The target is the RGS domain of pig rhodopsin kinase GRK7: FNSLCEQQPIGRRLFRDFLATVPAYQEAMGFLEEVQSWELAEEGPAKGSTLQALVATCAVAPNPGQPHSFLSPALVTKCQAATTDEERASLVEQAKAEAMAFLQDQPFREFLVSPFYDKFL

The starting binder is an antibody Fv: VH: EVQLVQSGAEVKKPGSSVKVSCKASGGTFNTYLISWVRQAPGQGLEWMGVIDPSNGNTNYAQKFQGRVTITADESTSTAYMELSSLRSEDTAVYYCARANPFSDLLLSWGQGTLVTVSS VL: NFMLTQPHSVSESPGKTVTISCTRSSGNIEDYDVQWYQQRPGSAPTTVIYEDDKRPSGVPDRFSGSIDSSSNSASLTISGLKTEDEADYYCQSSGDSSYSVVFGGGTKLTVL

The two are predicted to dock like this:
């Protein structure tokens, strides 16, 4: 991921277009977008409410009866048990790291053999 | 949330070097990039370079190539920017910022460090 | 090497609409993300638009971003201008190499 996308900035935009076509990958990308929006928000009550909603999202698998598509079971359990905003902020950072690692593994390998990558070439 | 805290203001003589620190707190240090941007008094924003803290790889703006060195210490969650052979034109506020590796958005900015270069 | 060109200054009355342009000198602007930052005197920049047209949480919807491929430019539009919108505004896009960044020259917005 880093080697290819570092050399070809247009490739990052095409990768995001690819991710939007796969519902499970779109879920991880959408989560990272919500985290970034929260990180950019000014301090205030709304920021605290958004943090709680982000952790609640992490505490529930998007598809009932299936494991979480991009978060480890251990992290999901910790999100379910969180009681303070300090814990929640730390868990969101861990979830961000897991979502990014997820997208840079199998989804990126699938991008490299997709029609989107052909446009990059 | 990740906060970036920079070292304090510095006064330097021409020909010397300055090393500005940028400490990340409240989050994972090596998930995003650290970019350095400066702003001379009354002037615009000028990108200096970037480091990927996970592997130490850097890229520098051509204007600063050979004078700037950006490093990161993962164990202390601190990035450093060193600018050598200082001139009066290097008087500026120096910012560090976290950069999104997917979009190059600079999402979290340090408070800035004023470096004054005078004889 | 390319440049992002912004007007040096713009002014408009409270309640009106202003548009700040950002023109890319080479390469297609639509192939890269465009960010917009607001900076007040003595403060670090803050993001008002990212990825062409997205607003961070808490930024009023009177701020909007757009891309015009035919003029190879991005625009920041601020409607319902308020005196607190008086600031410097910078566009930013990706450079030609590994995570490199290019800023526009900045636009001083005056609300009269």
């Amino acid at each position: 991921f880093n080697s290819l996308c570092e050399q070809q900035p247009i490739g990052r935009r095409l990768f995001r277009d690819f991710l939007a076509t796969v519902p499970a990958y779109q879920e991880a990308m959408g989560f990272l977008e919500e985290v970034q929006s929260w990180e950019l928000a000014e301090e205030g009550p709304a920021k605290g409410s958004t943090l709680q909603a982000l952790v609640a999202t992490c505490a529930v698998a998007p598809n009932p009866g299936q494991p979480h598509s991009f978060l480890s079971p251990a992290l999901v359990t910790k999100c379910q048990a969180a009681t303070t905003d300090e814990e929640r902020a730390s868990l969101v950072e861990q979830a961000k790291a897991e979502a990014m690692a997820f997208l840079q593994d199998q989804p990126f390998r699938e991008f490299l053999v997709s029609p989107f990558y052909d446009k990059f070439l | 949330e990740v906060q970036l805290v920079q070292s304090g203001a510095e006064v330097k003589k021409p020909g010397s070097s300055v090393k500005v620190s940028c400490k990340a707190s409240g989050g994972t240090f090596n998930t995003y990039l650290i970019s350095w941007v400066r702003q001379a008094p009354g002037q615009g924003l000028e990108w200096m370079g970037v480091i990927d803290p996970s592997n130490g790889n850097t890229n520098y703006a051509q204007k600063f190539q050979g004078r700037v060195t950006i490093t990161a210490d993962e164990s202390t969650s601190t990035a450093y920017m060193e600018l050598s052979s200082l001139r009066s034109e290097d008087t500026a506020v120096y910012y560090c910022a976290r950069a999104n590796p997917f979009s190059d958005l600079l999402l979290s900015w340090g408070q800035g460090t004023l470096v004054t270069v005078s004889s | 090497n390319f440049m992002l060109t912004q007007p040096h200054s713009v002014s408009e009355s409270p309640g009106k609409t202003v548009t700040i342009s950002c023109t890319r000198s080479s390469g297609n602007i639509e192939d890269y993300d465009v960010q917009w930052y607001q900076q007040r005197p003595g403060s670090a920049p803050t993001t008002v638009i990212y990825e062409d047209d997205k607003r961070p949480s808490g930024v009023p919807d009177r701020f909007s971003g757009s891309i015009d491929s035919s003029s190879n430019s991005a625009s920041l539009t601020i409607s319902g201008l308020k005196t607190e919108d008086e600031a410097d505004y910078y566009c930013q896009s990706s450079g030609d190499s590994s995570y490199s960044v290019v800023f526009g020259g900045g636009t001083k917005l005056t609300v009269l």

Binder residues carry HC or LC for heavy or light chain, and unprefixed residues are the target's. Numbering runs sequentially along each chain. The mostly helical site offers a basic stretch (Arg12, Arg13, Arg16), several acids (Glu6, Glu33, Glu39) and nonpolar footholds (Pro9, Ile10, Leu40, Met100). Every structure and outcome here is a model's prediction, plausible but untested by experiment.

## LC Asp33

Should we expect LC D33Q to leave binding intact, or change it? The prediction is a large change for the worse. In CDR-L1, LC Asp33 forms salt bridges with Arg13 and Arg16. With neutral glutamine there, the antibody cannot be placed reliably, which suggests that the charge anchors it. The starting design remains the current lead.

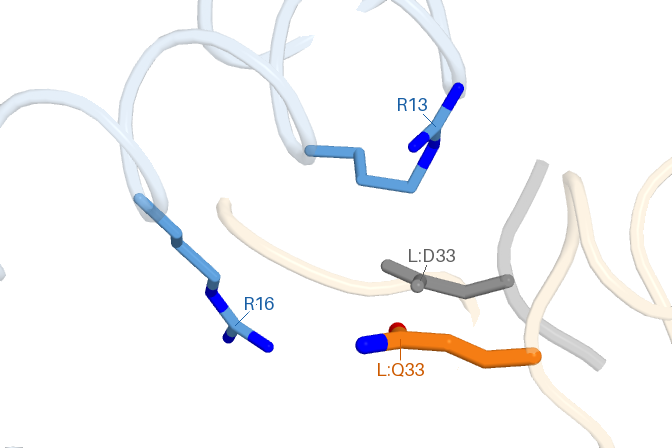
LC D33Q beside Arg13 and Arg16, with the old side chain gray, the new one orange and target residues blue. In every panel, a dashed line is a polar contact in that particular model; the text goes by what most predictions agree on, which may be fewer bonds.

## HC Leu105 and LC Ser94

Is the interaction likely to be reinforced by HC L105V with LC S94D? No, it is likely left as is. In CDR-H3, valine keeps leucine's contact with Gln36 and adds Leu40. In CDR-L3, a serine that only grazes Arg12 becomes an aspartate against Pro9, which cannot pair with its charge. The swaps may both be neutral or may cancel, and the pair is dropped.

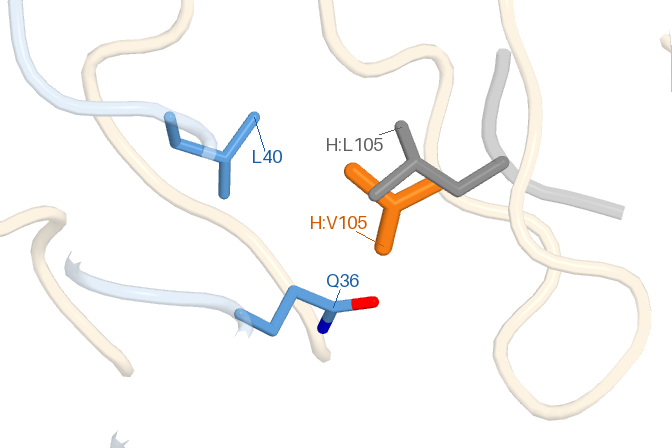
HC L105V with Gln36 and Leu40.

## HC Pro101 and Phe102

How would you characterise the outcome of HC P101N with HC F102W? Predicted binding improves, and this mutant becomes the current lead. Asparagine rests against Glu6, giving up proline's contact with Met100 and its backbone hydrogen bond to Arg12. Tryptophan keeps the old ring's packing with Phe1, Phe15 and Met100, adds Arg16, and moves its backbone bond from Arg16 to Arg12. Either a larger ring or a freer CDR-H3 backbone could be responsible.

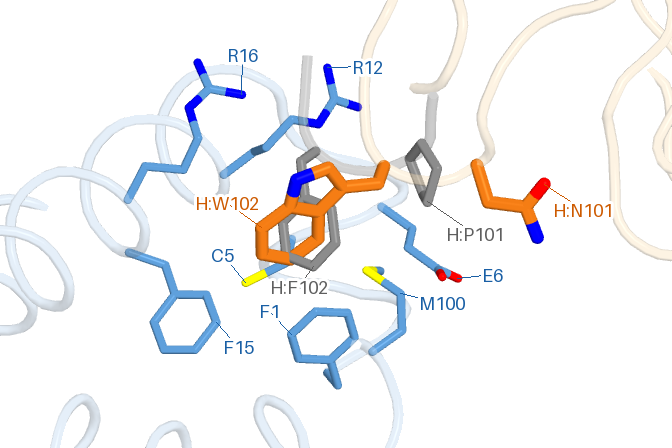
HC P101N and F102W among Phe1, Glu6, Arg12, Phe15, Arg16 and Met100.

## HC Trp102

Could you say whether going back with HC W102F is favourable? It is predicted to be neutral, so tryptophan stays. Phenylalanine leaves Phe1, Phe15, Arg16 and Met100 to lie against Glu6 and Arg12. Since the larger ring appears dispensable, the preceding gain probably owes more to HC P101N.

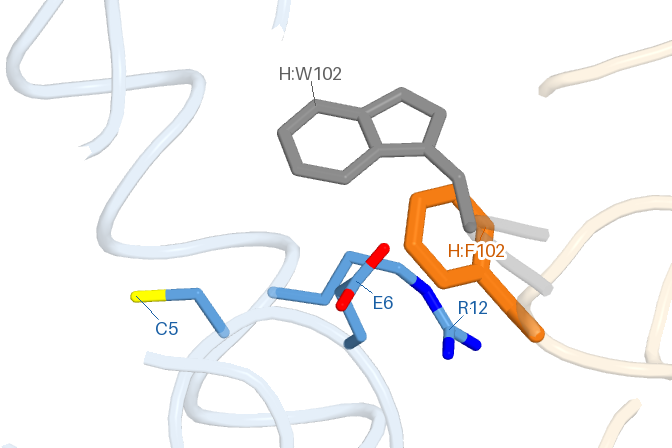
HC W102F near Cys5, Glu6 and Arg12, with the old binder laid onto the new pose.

## HC Trp102 and LC Ser98

Is the mutant with HC W102Q and LC S98Q a stronger binder than the current lead? No, it is modelled as equivalent and is not kept. HC Gln102 retains Met100 and the backbone bond to Arg12, and its hydrogen bond to Glu6 may offset the lost aromatic packing. In CDR-L3, LC Gln98 still touches Gln7 but loses serine's backbone bond to it.

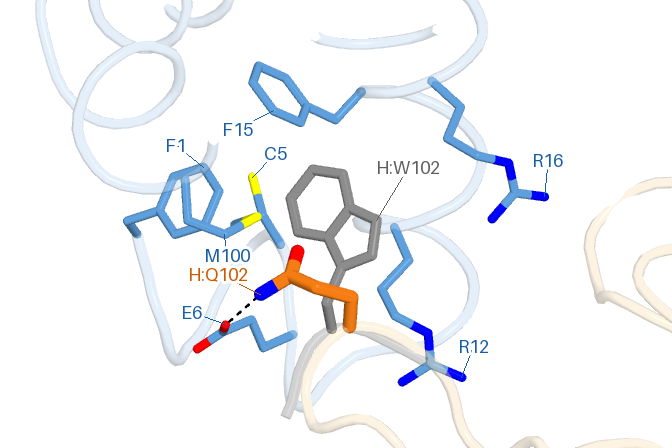
HC W102Q with Phe1, Glu6, Arg12, Phe15, Arg16 and Met100.

## LC Asp31 and Pro56

Should we expect LC D31Y with LC P56I to preserve binding, or change it? They change predicted binding greatly for the worse, and are dropped. The CDR-L1 aspartate only skirts Pro9, Ile10 and Arg13, whereas tyrosine settles on Ile10. In CDR-L2, isoleucine meets Leu40 as proline does. Elsewhere, HC Trp102 loses Phe15, and HC Leu105 loses Gln36 and Leu40. Removing either a charge near Arg13 or proline's rigidity may disturb the wider fit.

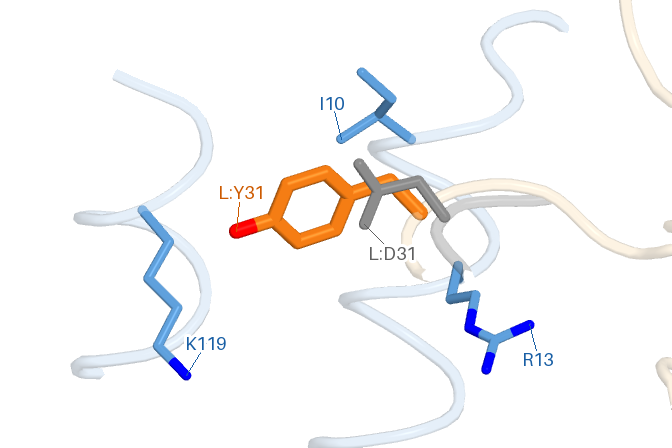
LC D31Y with Ile10, Arg13 and Lys119.

## HC Tyr32 and Trp102

Are HC Y32K and HC W102F likely to reinforce the interaction? No, they probably undermine it, though this prediction is uncertain, and the current lead stands. In CDR-H1, lysine trades tyrosine's hydrogen bond to Glu39 for salt bridges with Glu39 and Glu93. However, it sits near the positive Lys96, and HC Arg98 loses its own bridge to Glu39. Phenylalanine keeps Phe1 and Met100 while shifting toward Cys5, Glu6 and Arg12. As that swap is neutral alone, lysine is the likelier cause.

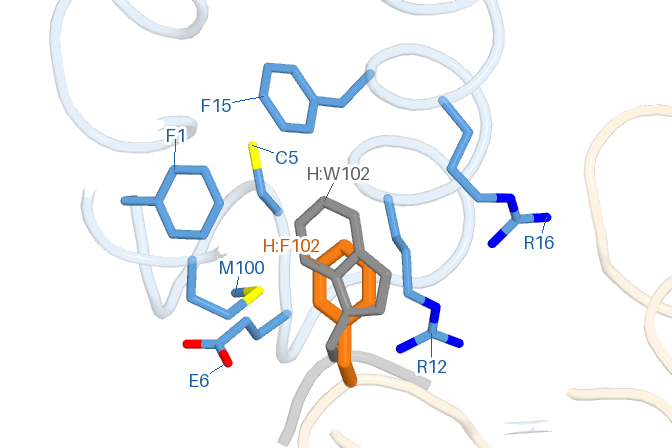
HC W102F among Phe1, Cys5, Glu6, Arg12 and Met100.

## HC Tyr32 and LC Ser57

What is the binding outcome of HC Y32Q with LC S57Q? Computed binding is unchanged, and neither swap is kept. HC Gln32 loses the bond to Glu39 and finds no lasting partner. In CDR-L2, LC Gln57 gives up serine's side-chain bond to Ser37, but keeps the backbone bonds and Thr50 while reaching Ala41 and Ala46. Gains and losses may balance.

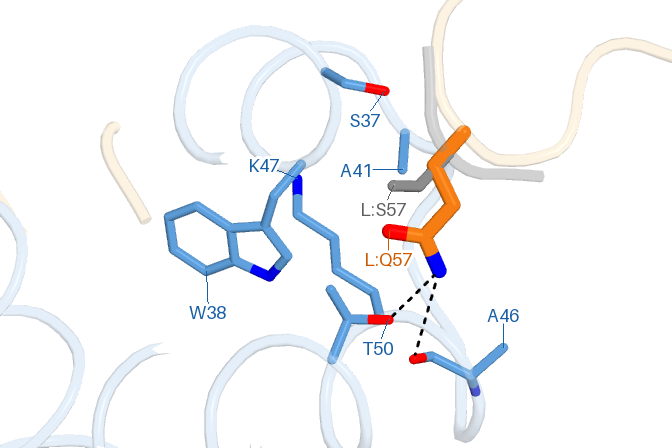
LC S57Q with Ser37, Ala41, Ala46 and Thr50.

## LC Asp31 and Pro56 again

May I ask whether LC D31Y is favourable when paired with LC P56L? No, the pair is predicted to be unfavourable and is set aside. Tyrosine replaces aspartate's glancing contacts with packing against Ile10, Leu14 and Lys119, while leucine loses proline's hold on Leu40. The antibody shifts, and HC Tyr32 and HC Arg98 release Glu39. The tyrosine is common to both setbacks, but so is losing the proline, so neither takes sole blame.

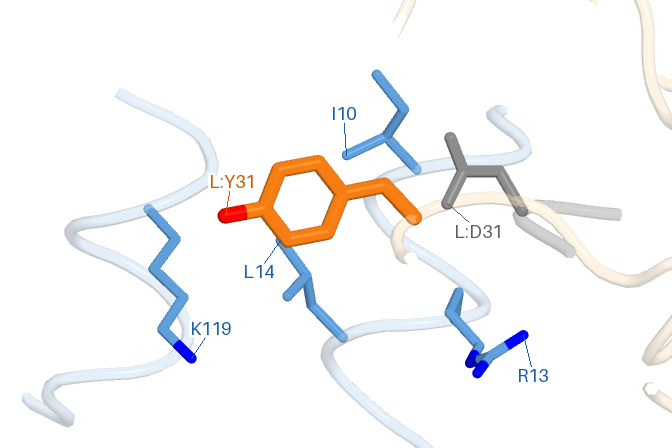
LC D31Y with Ile10, Arg13, Leu14 and Lys119.

## HC Asn101 and Trp102

Do HC N101F and HC W102F make a stronger binder than the current lead? No, the prediction is an equivalent one, so nothing carries forward. HC Phe101 leaves Glu6 for Met100 and a backbone bond to Arg12. HC Phe102 keeps Phe1, Phe15 and Arg16, exchanging Met100 for Met29. If such different residues serve at HC position 101, the earlier benefit may lie in removing proline.

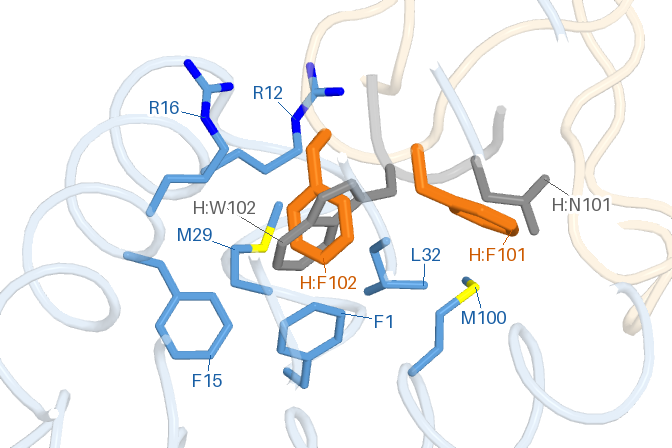
HC N101F and W102F among Phe1, Arg12, Phe15, Arg16, Met29 and Met100.

## LC Glu51

Would you expect LC E51T to leave binding intact, or change it? It leaves modelled binding intact, and the current lead stays. This CDR-L2 glutamate forms a salt bridge with Arg16 and a hydrogen bond with Gln36, while threonine merely brushes Arg16. The bridge seems expendable, perhaps because LC Asp33 can also pair with that arginine.

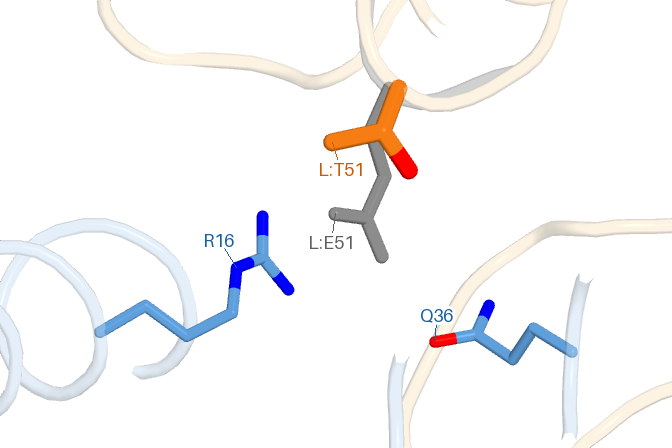
LC E51T beside Arg16 and Gln36.

## HC Thr28 and LC Asp96

Is the interaction likely to be reinforced by HC T28W with LC D96I? No, it is likely undermined, and both are dropped. In CDR-H1, tryptophan replaces a backbone hydrogen bond to Glu93 with packing against Glu93 and Gln94. In CDR-L3, isoleucine hovers near Gln7 and Pro9 much as aspartate does. Greasy side chains may suit these largely polar edges poorly, though the contacts give no clear cause.

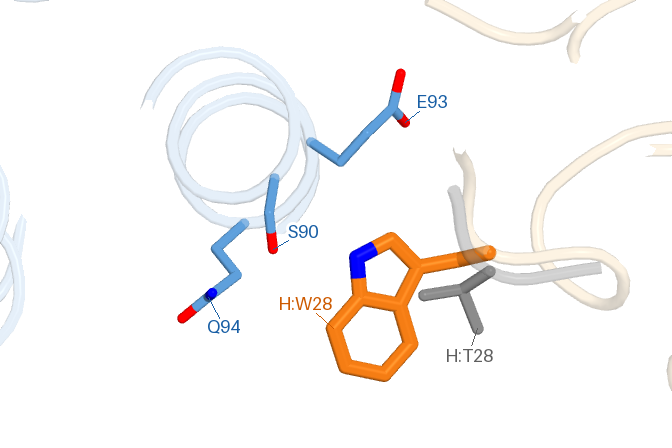
HC T28W with Ser90, Glu93 and Gln94.

## HC Leu105

How would you describe the outcome of HC L105V alone? Predicted binding improves greatly, making this mutant the current lead. Both side chains lie against Gln36 and Leu40, but new hydrogen bonds join HC Asn100 to Glu39, HC Ser103 to Gln36 and LC Ser98 to Gln7. The shorter valine may let CDR-H3 seat more closely. Its earlier neutral showing could reflect either the accompanying LC S94D or the original residues at HC positions 101 and 102.

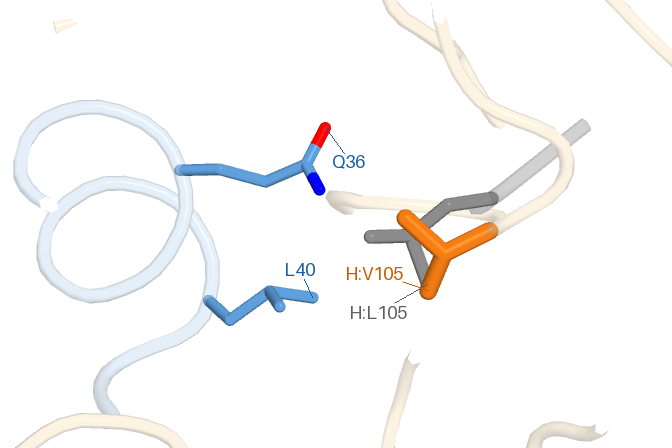
HC L105V against Gln36 and Leu40.

## HC Asp104

Could you tell me whether HC D104Q is a favourable swap? No, it is computed to be unfavourable, and aspartate stays. The salt bridge from CDR-H3 to Arg12 gives way to a hydrogen bond with the backbone of Glu6, apparently a poor substitute for paired charges.

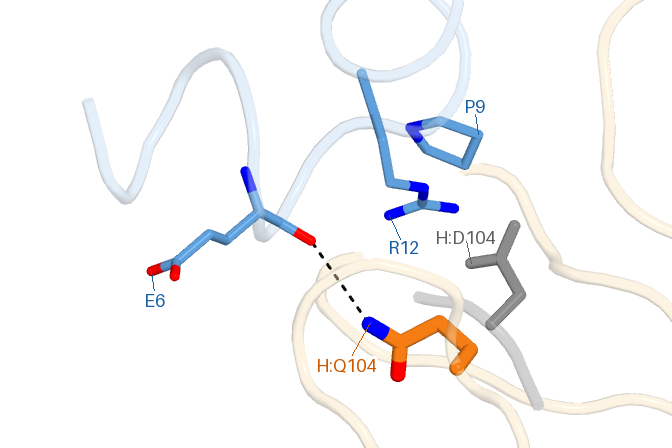
HC D104Q with Glu6, Pro9 and Arg12.

## HC Asp104 again

Is the HC D104P mutant a stronger binder than the current lead? No, it is predicted to be weaker and is discarded. Proline leans on Arg12 but cannot form aspartate's salt bridge. With both a flexible polar residue and a rigid nonpolar one falling short, the missing charge is the simplest explanation.

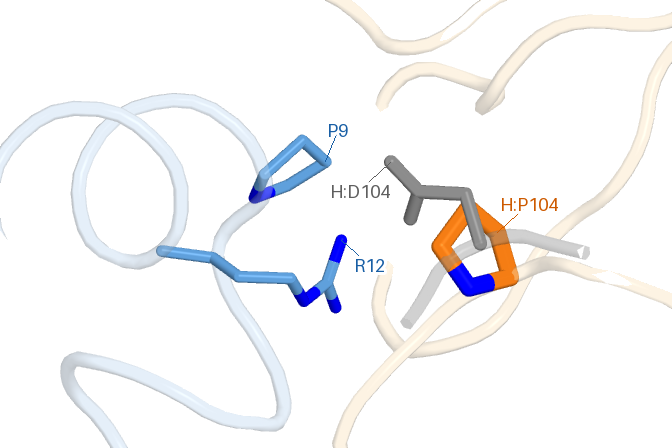
HC D104P beside Pro9 and Arg12.

## HC Leu107 and LC Tyr32

Should we expect HC L107F with LC Y32F to leave binding intact, or change it? They change predicted binding slightly for the better, and both are kept. In CDR-H3, HC Phe107 retains Glu39 and Leu40 but leaves Gln36. In CDR-L1, LC Phe32 keeps Ile10, adds Pro9 and loses a backbone bond to Arg13. Nonpolar rings plausibly suit these footholds, but neither swap can be credited separately.

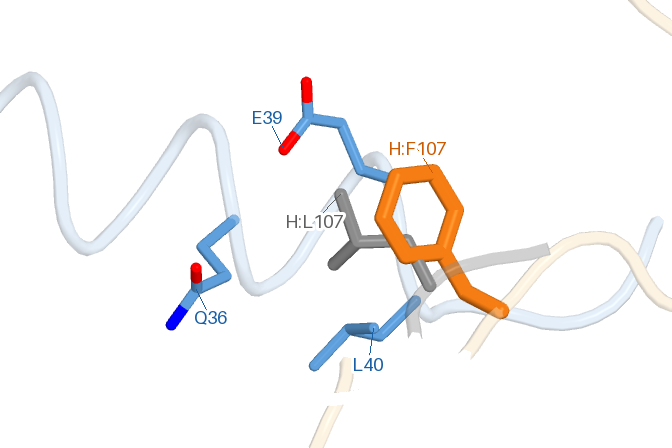
HC L107F with Gln36, Glu39 and Leu40.

## What this target wants

The best design carries HC P101N, F102W, L105V and L107F with LC Y32F, and is predicted to bind far better than the start: VH: EVQLVQSGAEVKKPGSSVKVSCKASGGTFNTYLISWVRQAPGQGLEWMGVIDPSNGNTNYAQKFQGRVTITADESTSTAYMELSSLRSEDTAVYYCARANNWSDVLFSWGQGTLVTVSS VL: NFMLTQPHSVSESPGKTVTISCTRSSGNIEDFDVQWYQQRPGSAPTTVIYEDDKRPSGVPDRFSGSIDSSSNSASLTISGLKTEDEADYYCQSSGDSSYSVVFGGGTKLTVL

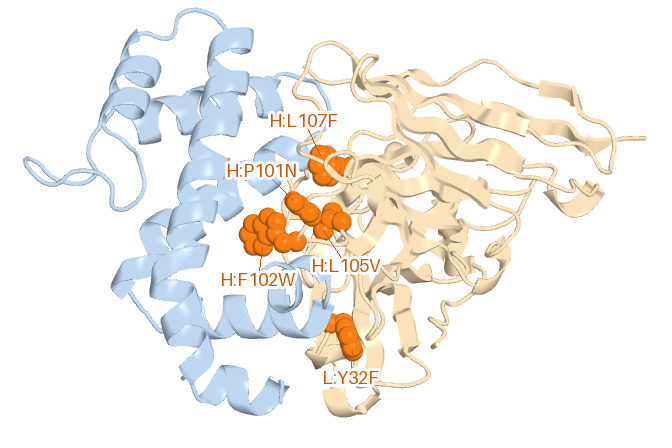
The final complex, with the target pale blue, the binder pale orange and side chains that differ from the start as orange spheres.

The predictions favour acids facing the target's arginines, above all LC Asp33 at Arg13 and Arg16, and HC Asp104 at Arg12. LC Glu51 is more negotiable. Around Leu40 they favour a compact valine at HC position 105, at least in the revised loop, alongside LC Pro56. The pair of HC Phe107 there and LC Phe32 over Pro9 and Ile10 adds a little. HC position 101 accepts asparagine or phenylalanine, apparently in preference to proline, and HC position 102 tolerates tryptophan, phenylalanine or glutamine in the combinations tried.

The predictions argue against neutralising the anchoring aspartates, combining LC D31Y with the loss of LC Pro56, or pairing hydrophobic residues at HC position 28 and LC position 96. Lysine at HC position 32, close to the target's Lys96, is probably also best avoided.